The binder covered a surface of D-dopachrome decarboxylase made up of a largely hydrophobic N-terminal stretch, the end of one helix with the loop after it, and a more polar patch on a second helix.

Target sequence: AIFVLLPAMPFLELDTNLPANRVPAGLEKRLCAAGASILGKPADRINVTVRPGLAMALNGSTEPCAQLSVFSIGVVGTAEDNRSHSAHFFEFLTKELALDEDRILIRFFPVEPWQIGKKGTVVTFL

The starting design was a helical minibinder of 80 residues: SKFSEELIEEVLEILKEQYEYLREFSKEDFARYVFVMSKNNIPKELGFTNKDLDELAEILYDLFQEYVKEMEKKEKKENQ

Every structure and contact described here, like every verdict on whether a swap helped or hurt binding, came from computation rather than measurement.

## Trial 1: position 33

The first swap was Y to E at position 33, in the binder's second helix, where the tyrosine lay against target S37, G40 and K41 and shared a backbone hydrogen bond with that serine. Computed binding fell far below that of the starting design, which remained the running best. The variant could not be placed reliably, perhaps because a carboxylate is a poor substitute for a flat ring over a glycine-containing loop.

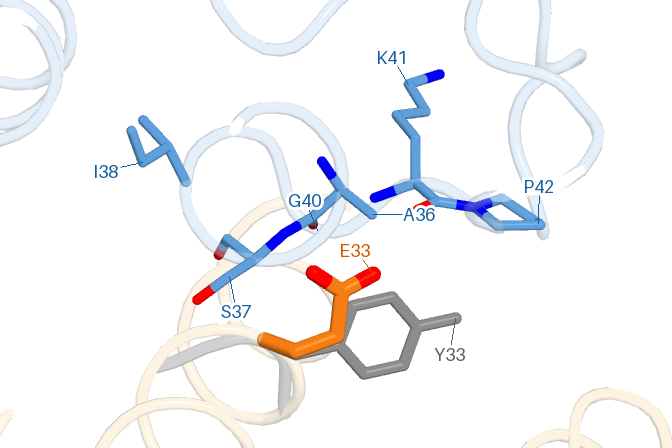
Y to E at position 33, overlaid on the earlier design's pose near target S37, G40 and K41, with the old side chain gray, the new one orange and target residues blue. These views use one predicted model apiece and draw its polar contacts as dashes; the text follows the consensus of the predictions, so the two can differ.

## Trial 2: positions 7 and 18

Two swaps in the first helix came together: L to E at position 7 and Q to I at position 18. The leucine had touched target I2, and the glutamine target P42. The pair was predicted to destabilize the complex greatly and was dropped. No dependable binding mode emerged. A charge beside the greasy target I2 could have been responsible, as could the branched side chain at 18.

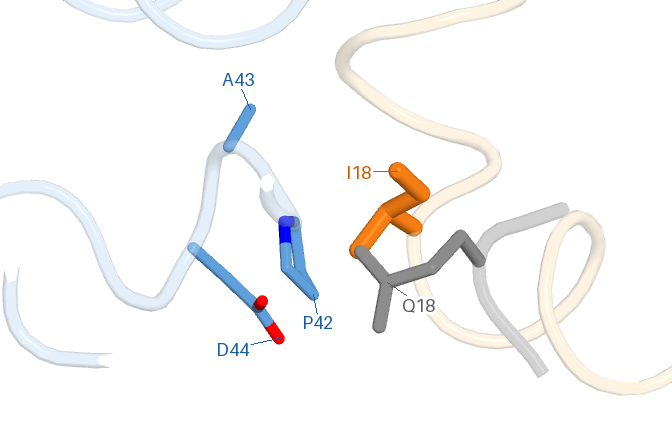
Q to I at position 18, near target P42, A43 and D44.

## Trial 3: position 25

In the loop between the binder's first two helices, F to W at position 25 replaced a ring that touched only target S37. The modelled interaction got stronger, and this became the running best. Tryptophan reached target A33 and A36 as well as S37, although binder D29 stopped packing against the serine. Alanines leave a helix face fairly flat, and the broader indole probably covered it better.

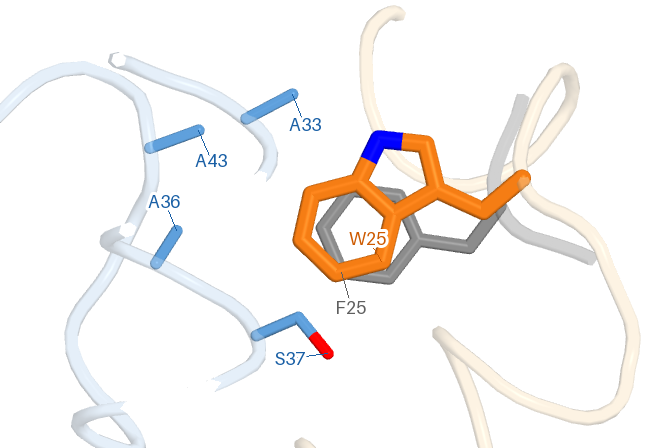
F to W at position 25, beside target A33, A36 and S37.

## Trial 4: positions 14 and 25

This trial combined I to V at position 14, a first-helix residue resting on target F3 and L5, with W to F at position 25, over target A33, A36 and S37. It underperformed the running best in silico and was set aside. Valine kept both partners, while phenylalanine lost the alanines. Binder L7 also picked up target F3, and binder R32 no longer packed against target S37. Undoing the previous gain was the simplest explanation.

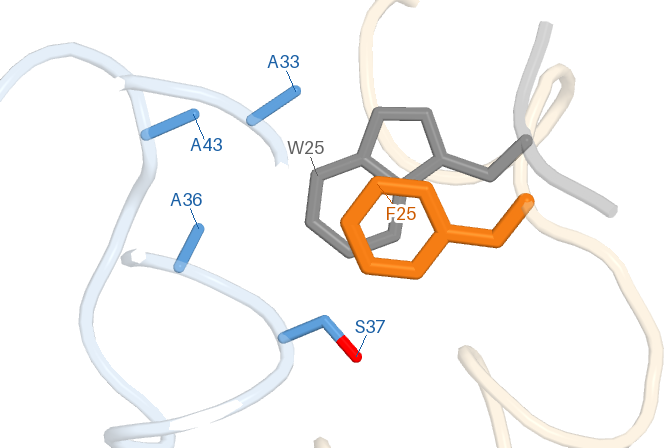
W to F at position 25, beside target A33, A36 and S37.

## Trial 5: positions 18 and 40

Next came Q to M at position 18 and N to S at position 40. The glutamine had contacted target P42, and the asparagine, late in the second helix, target V75. By the model, the variant was far less likely to bind, so neither swap stayed. Its placement was too uncertain to read contacts from, leaving the cause unresolved.

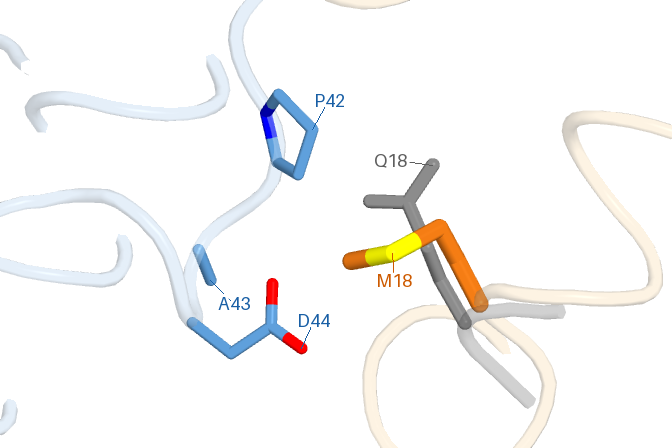
Q to M at position 18, near target P42, A43 and D44.

## Trial 6: position 77

K to L at position 77 altered a third-helix residue with no lasting contact with the target. Computed binding was essentially unchanged, and the running best kept its lysine. Leucine did not engage the target either, which likely explained the indifference.

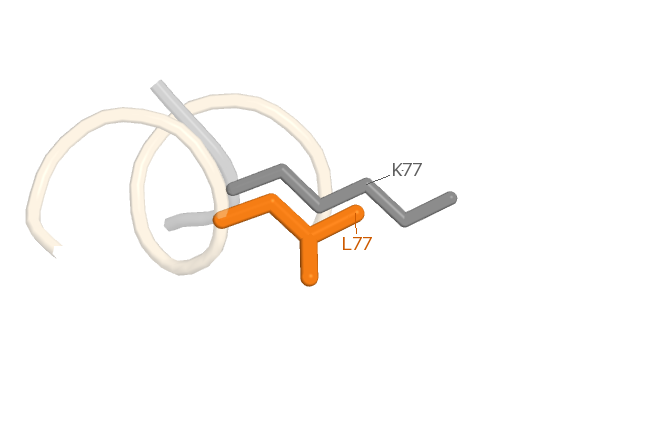
K to L at position 77, with no target residue near enough to draw.

## Trial 7: positions 11 and 43

V to M at position 11, where the first helix met target F3, was paired with P to A at position 43, where the loop after the second helix met target I2. The modelled interaction got weaker, and both were discarded. Methionine still touched target F3, but alanine had no steady partner. Losing proline's contact and rigidity may have mattered, though a cost from the longer methionine could not be excluded.

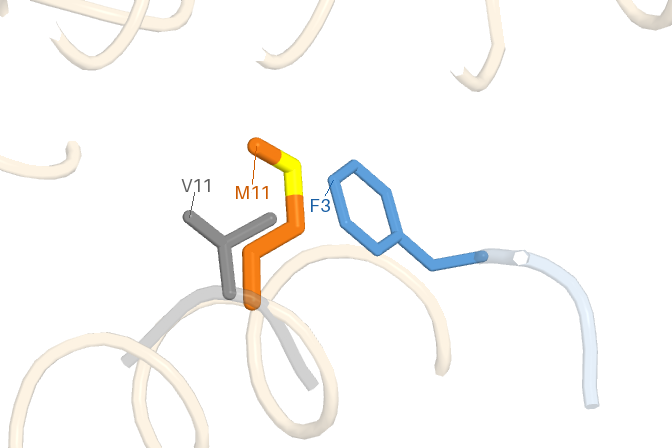
V to M at position 11, next to target F3.

## Trial 8: positions 38 and 41

The second helix received S to Y at position 38 and N to Y at position 41. The serine had only grazed target F3, whereas the asparagine lay along target F3, V4 and L5. Computed binding dropped steeply, leaving the running best as it was. The model found no convincing arrangement, plausibly because there was too little room for one or both rings beside the target's N-terminal stretch.

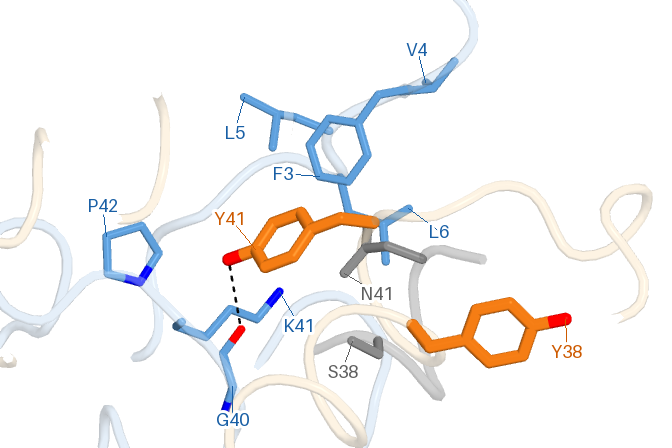
N to Y at position 41 and S to Y at position 38, near target F3, V4, L5 and L6.

## Trial 9: positions 14 and 40

Here I to V at position 14 accompanied N to H at position 40. The isoleucine had rested on target F3 and L5, and the asparagine on target V75. The combination was predicted to stabilize the complex, and both swaps joined W25 in the running best.

Histidine kept the contact with target V75 and added a hydrogen bond to target D81. Valine held its partners, and binder L7 again reached target F3. A ring that can both pack and hydrogen bond seemed well suited between a valine and an aspartate, but neither swap was tested alone.

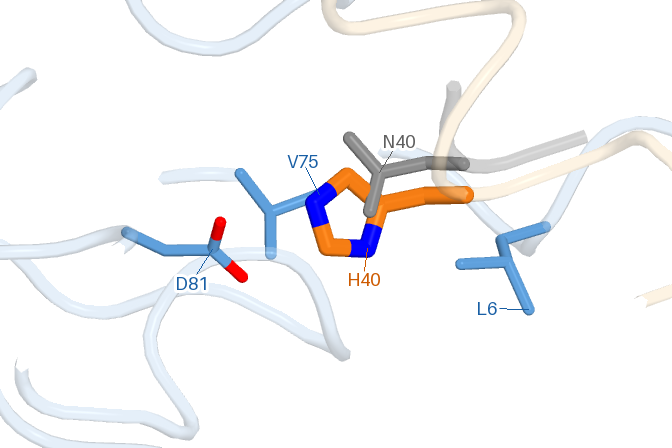
N to H at position 40, among target L6, V75 and D81.

## Trial 10: positions 32 and 33

R to K at position 32 came with Y to R at position 33. In the second helix, R32 had hydrogen bonded to target S37 and H88 and leaned on target I38, while Y33 covered target S37, G40 and K41. The variant underperformed badly in silico and was not kept. With no trustworthy complex to inspect, either the loss of arginine's branched hydrogen-bonding head at 32 or the loss of the ring at 33 was a reasonable suspect.

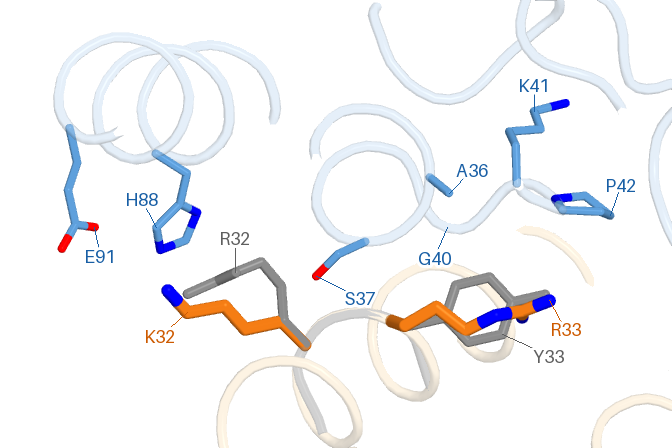
Y to R at position 33 and R to K at position 32, overlaid on the earlier design's pose near target S37, G40, K41 and H88.

## Trial 11: position 40

H to K at position 40 replaced the histidine that touched target V75 and hydrogen bonded to target D81. The modelled interaction became much weaker, so histidine stayed.

Lysine still touched target V75 and formed a salt bridge with target D81, and binder Q18 gained a hydrogen bond to the backbone of target A43. However, binder K39 lost its own bridge to that aspartate, and binder R32 lost its bond to target H88. The adjacent lysines may have competed for one carboxylate, so that the new salt bridge merely displaced an existing one.

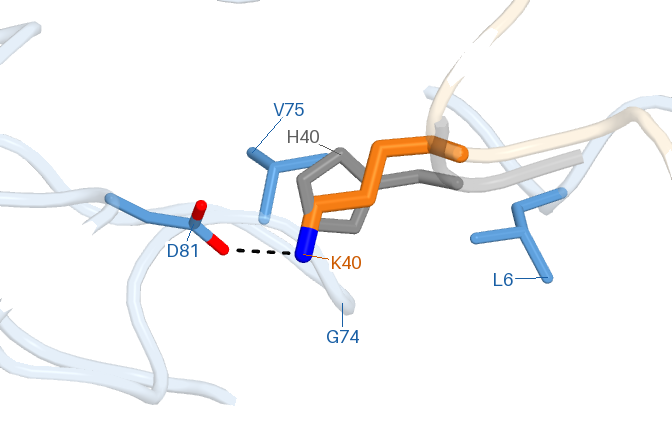
H to K at position 40, near target V75 and D81.

## Trial 12: positions 6 and 25

The swaps were E to L at position 6, which met target I2 from the first helix, and W to E at position 25, which covered target A33, A36 and S37. The model rated this design far less likely to bind, and it was dropped. Leucine kept the contact with target I2, but glutamate only brushed target S37. Binder Y21 picked up target A33 and A36, apparently without making up for the indole, although the leucine's share was unknown.

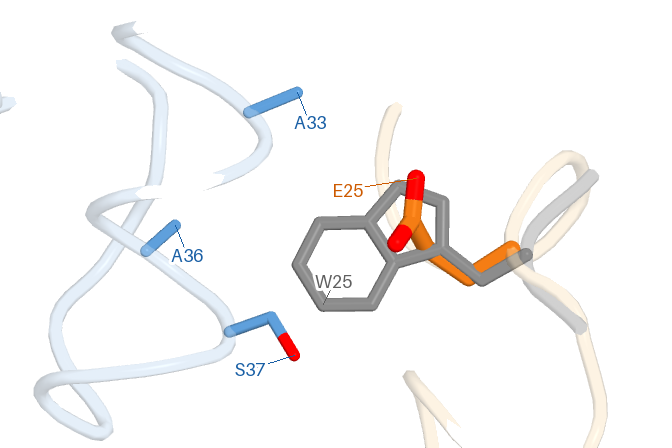
W to E at position 25, beside target A33, A36 and S37.

## Trial 13: positions 33 and 39

Y to E at position 33, over target S37, G40 and K41, was now combined with K to L at position 39, the second-helix lysine salt-bridged to target D81. Computed binding went down sharply, and the running best stood. No reliable placement was found. Glutamate at 33 had done similar damage alone, so it may have sufficed here, and the worth of the salt bridge remained unclear.

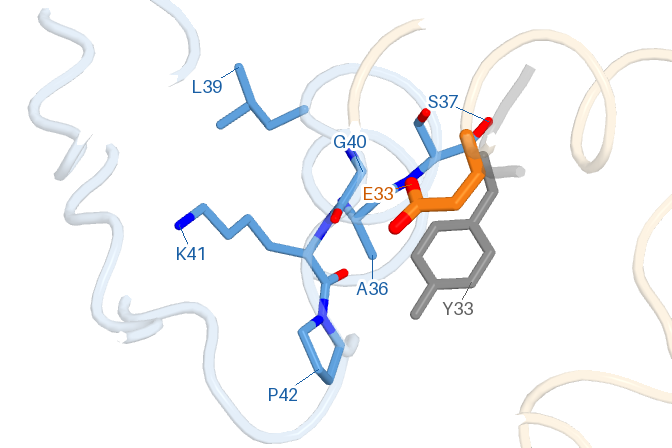
Y to E at position 33, overlaid on the earlier design's pose near target S37, G40 and K41.

## Trial 14: positions 36 and 38

In the second helix, V to F at position 36 replaced a residue seated on target L39 and G40, and S to L at position 38 replaced one that skimmed target F3. Together they were predicted to destabilize the complex and were not carried forward.

Phenylalanine reached target L39, V75, D81 and H85, and leucine settled against target F3. Despite these and other gains, binder Q18 lost target P42, binder W25 lost target A36, and binder D29 lost its hydrogen bond to target S37. The extra bulk may have levered the binder away from those sites.

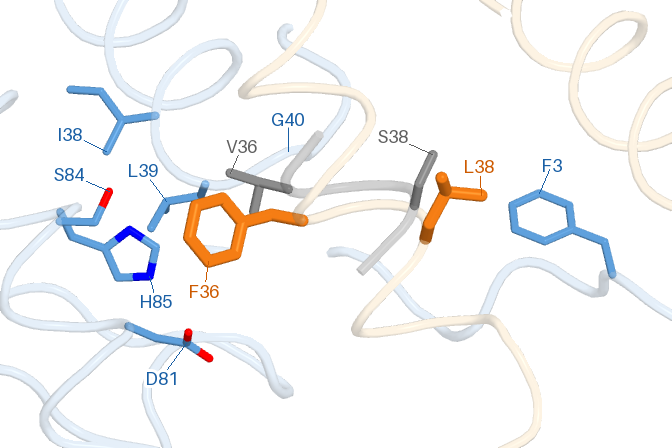
V to F at position 36 and S to L at position 38, near target F3, L39, D81 and H85.

## Trial 15: position 41

N to V at position 41 changed a residue that ran along target F3, V4 and L5 and hydrogen bonded to the backbones of target V4 and L6. The modelled interaction weakened, and asparagine was retained. Valine touched target F3 and L5 but made neither bond, and binder M37 and I42 lost their hold on target F3. New contacts from binder E10 and Q18 did not compensate. This stretch of the target, though hydrophobic, probably needed a polar partner for its exposed backbone.

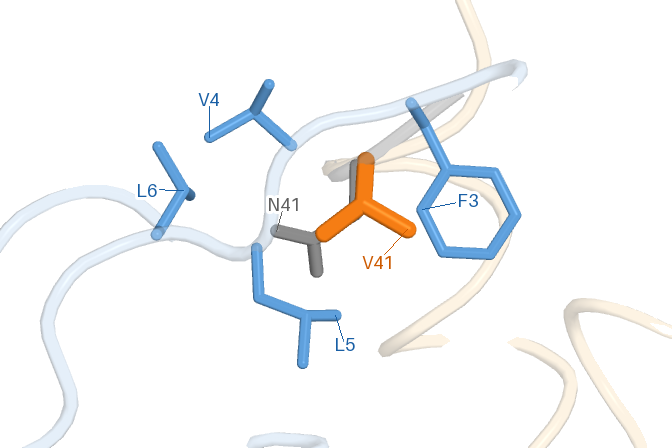
N to V at position 41, along target F3, V4, L5 and L6.

## Trial 16: positions 29 and 36

D to S at position 29, where the second helix's backbone hydrogen bonded to target S37, was tried with V to Y at position 36, against target L39 and G40. This variant underperformed by a wide margin in silico and was discarded. Serine preserved the backbone bond, while tyrosine touched target L39, D81 and H85 and hydrogen bonded to target S84. Binder V14 and M37 lost target L5, however, and binder R32 stopped packing against target S37. Again a large ring at 36 seemed to cost contacts elsewhere, though the serine may have contributed.

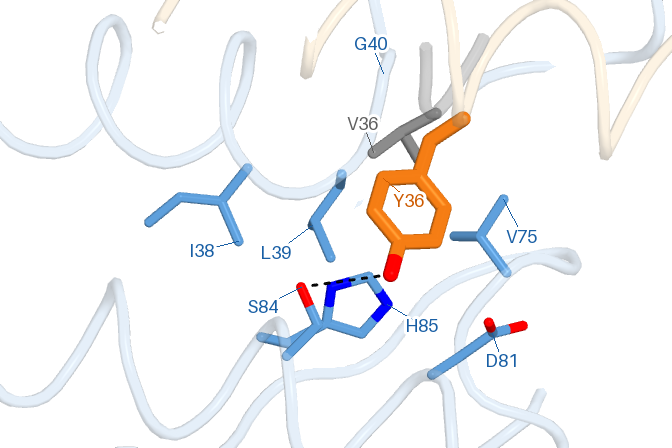
V to Y at position 36, near target L39, D81, S84 and H85.

## Trial 17: positions 37 and 40

M to S at position 37 shortened a second-helix side chain touching target F3, L5 and G40, while H to F at position 40 exchanged the ring beside target V75 and D81. Computed binding held about level, and the running best was unchanged. The new serine touched only target G40, phenylalanine lay against target V75 and D81 without a hydrogen bond, and binder L7 lost target F3. Ring packing at 40 may have mattered more than the bond, or the swaps may have offset each other.

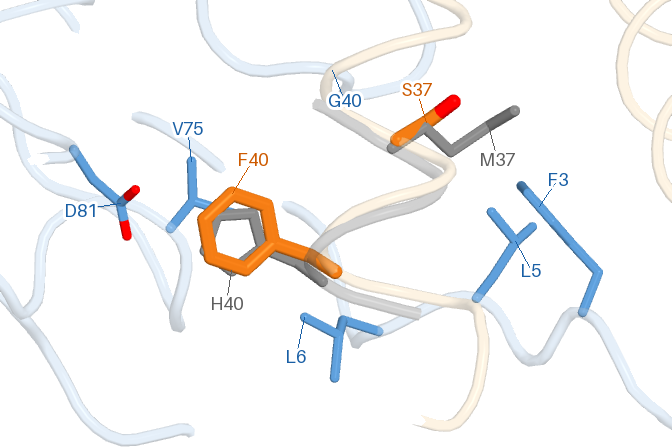
H to F at position 40 and M to S at position 37, near target F3, G40, V75 and D81.

## Trial 18: positions 18 and 33

Q to E at position 18, next to target P42, was paired with Y to H at position 33, over target S37, G40 and K41. The variant outperformed the running best in silico and replaced it. Glutamate kept the contact with target P42. Histidine rested on target G40 and K41, hydrogen bonded to the backbone of target A36, and paired its own backbone with that of target S37. A smaller ring that still packed while donating a hydrogen bond was a plausible advantage, but the credit could not be divided between the swaps.

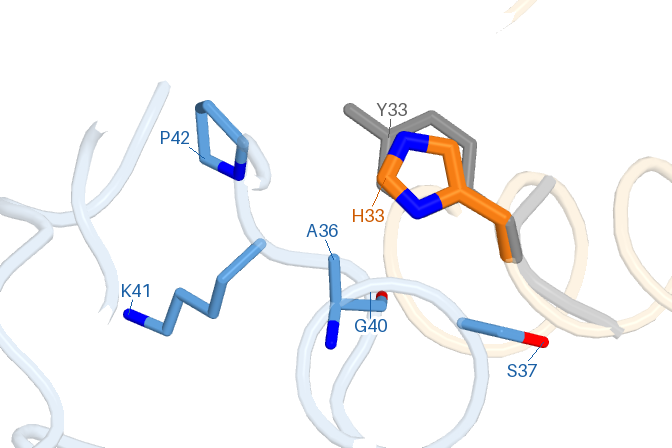
Y to H at position 33, near target A36, S37, G40 and K41.

## The overall best and what the predictions favored

The design from trial 18 was the overall best, carrying V14, E18, W25, H33 and H40, with computed binding far above that of the start.

Final sequence: SKFSEELIEEVLEVLKEEYEYLREWSKEDFARHVFVMSKHNIPKELGFTNKDLDELAEILYDLFQEYVKEMEKKEKKENQ

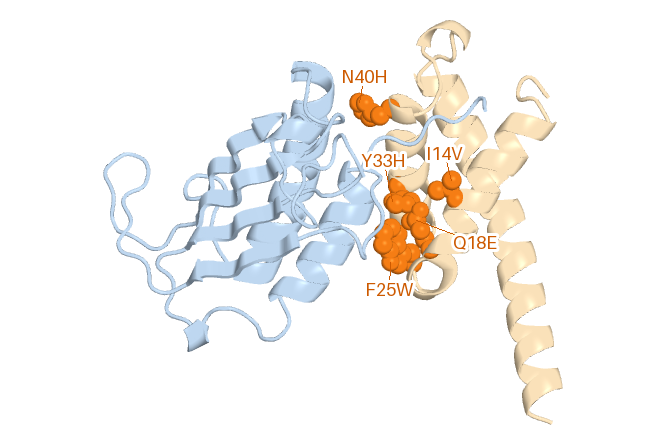
The whole final complex, with the target pale blue, the binder pale orange and side chains that differ from the start as orange spheres.

The predictions favored a mostly hydrophobic cradle for target I2 and F3, built from binder L7, V11, V14, M37, I42 and P43, with binder E10 and N41 hydrogen bonding to the target backbone alongside. Over target A33, A36 and S37, they preferred a broad aromatic at binder position 25, where tryptophan gave the only gain traced to a single swap. Near target S37 and G40, the better designs had arginine at binder position 32, a tyrosine or histidine ring at 33 and a compact valine at 36. Facing target V75 and D81, a ring at binder position 40 worked well beside a lysine at 39.

The clearest things to avoid in the binder were glutamate at 33, lysine at 40 and valine at 41, each of which lowered computed binding on its own. Paired swaps also argued, less directly, against glutamate at 7 or 25 and bulky side chains at 36, 38 or 41. On this surface, the predictions tended to favor side chains that added a contact while leaving the rest of the interface largely in place.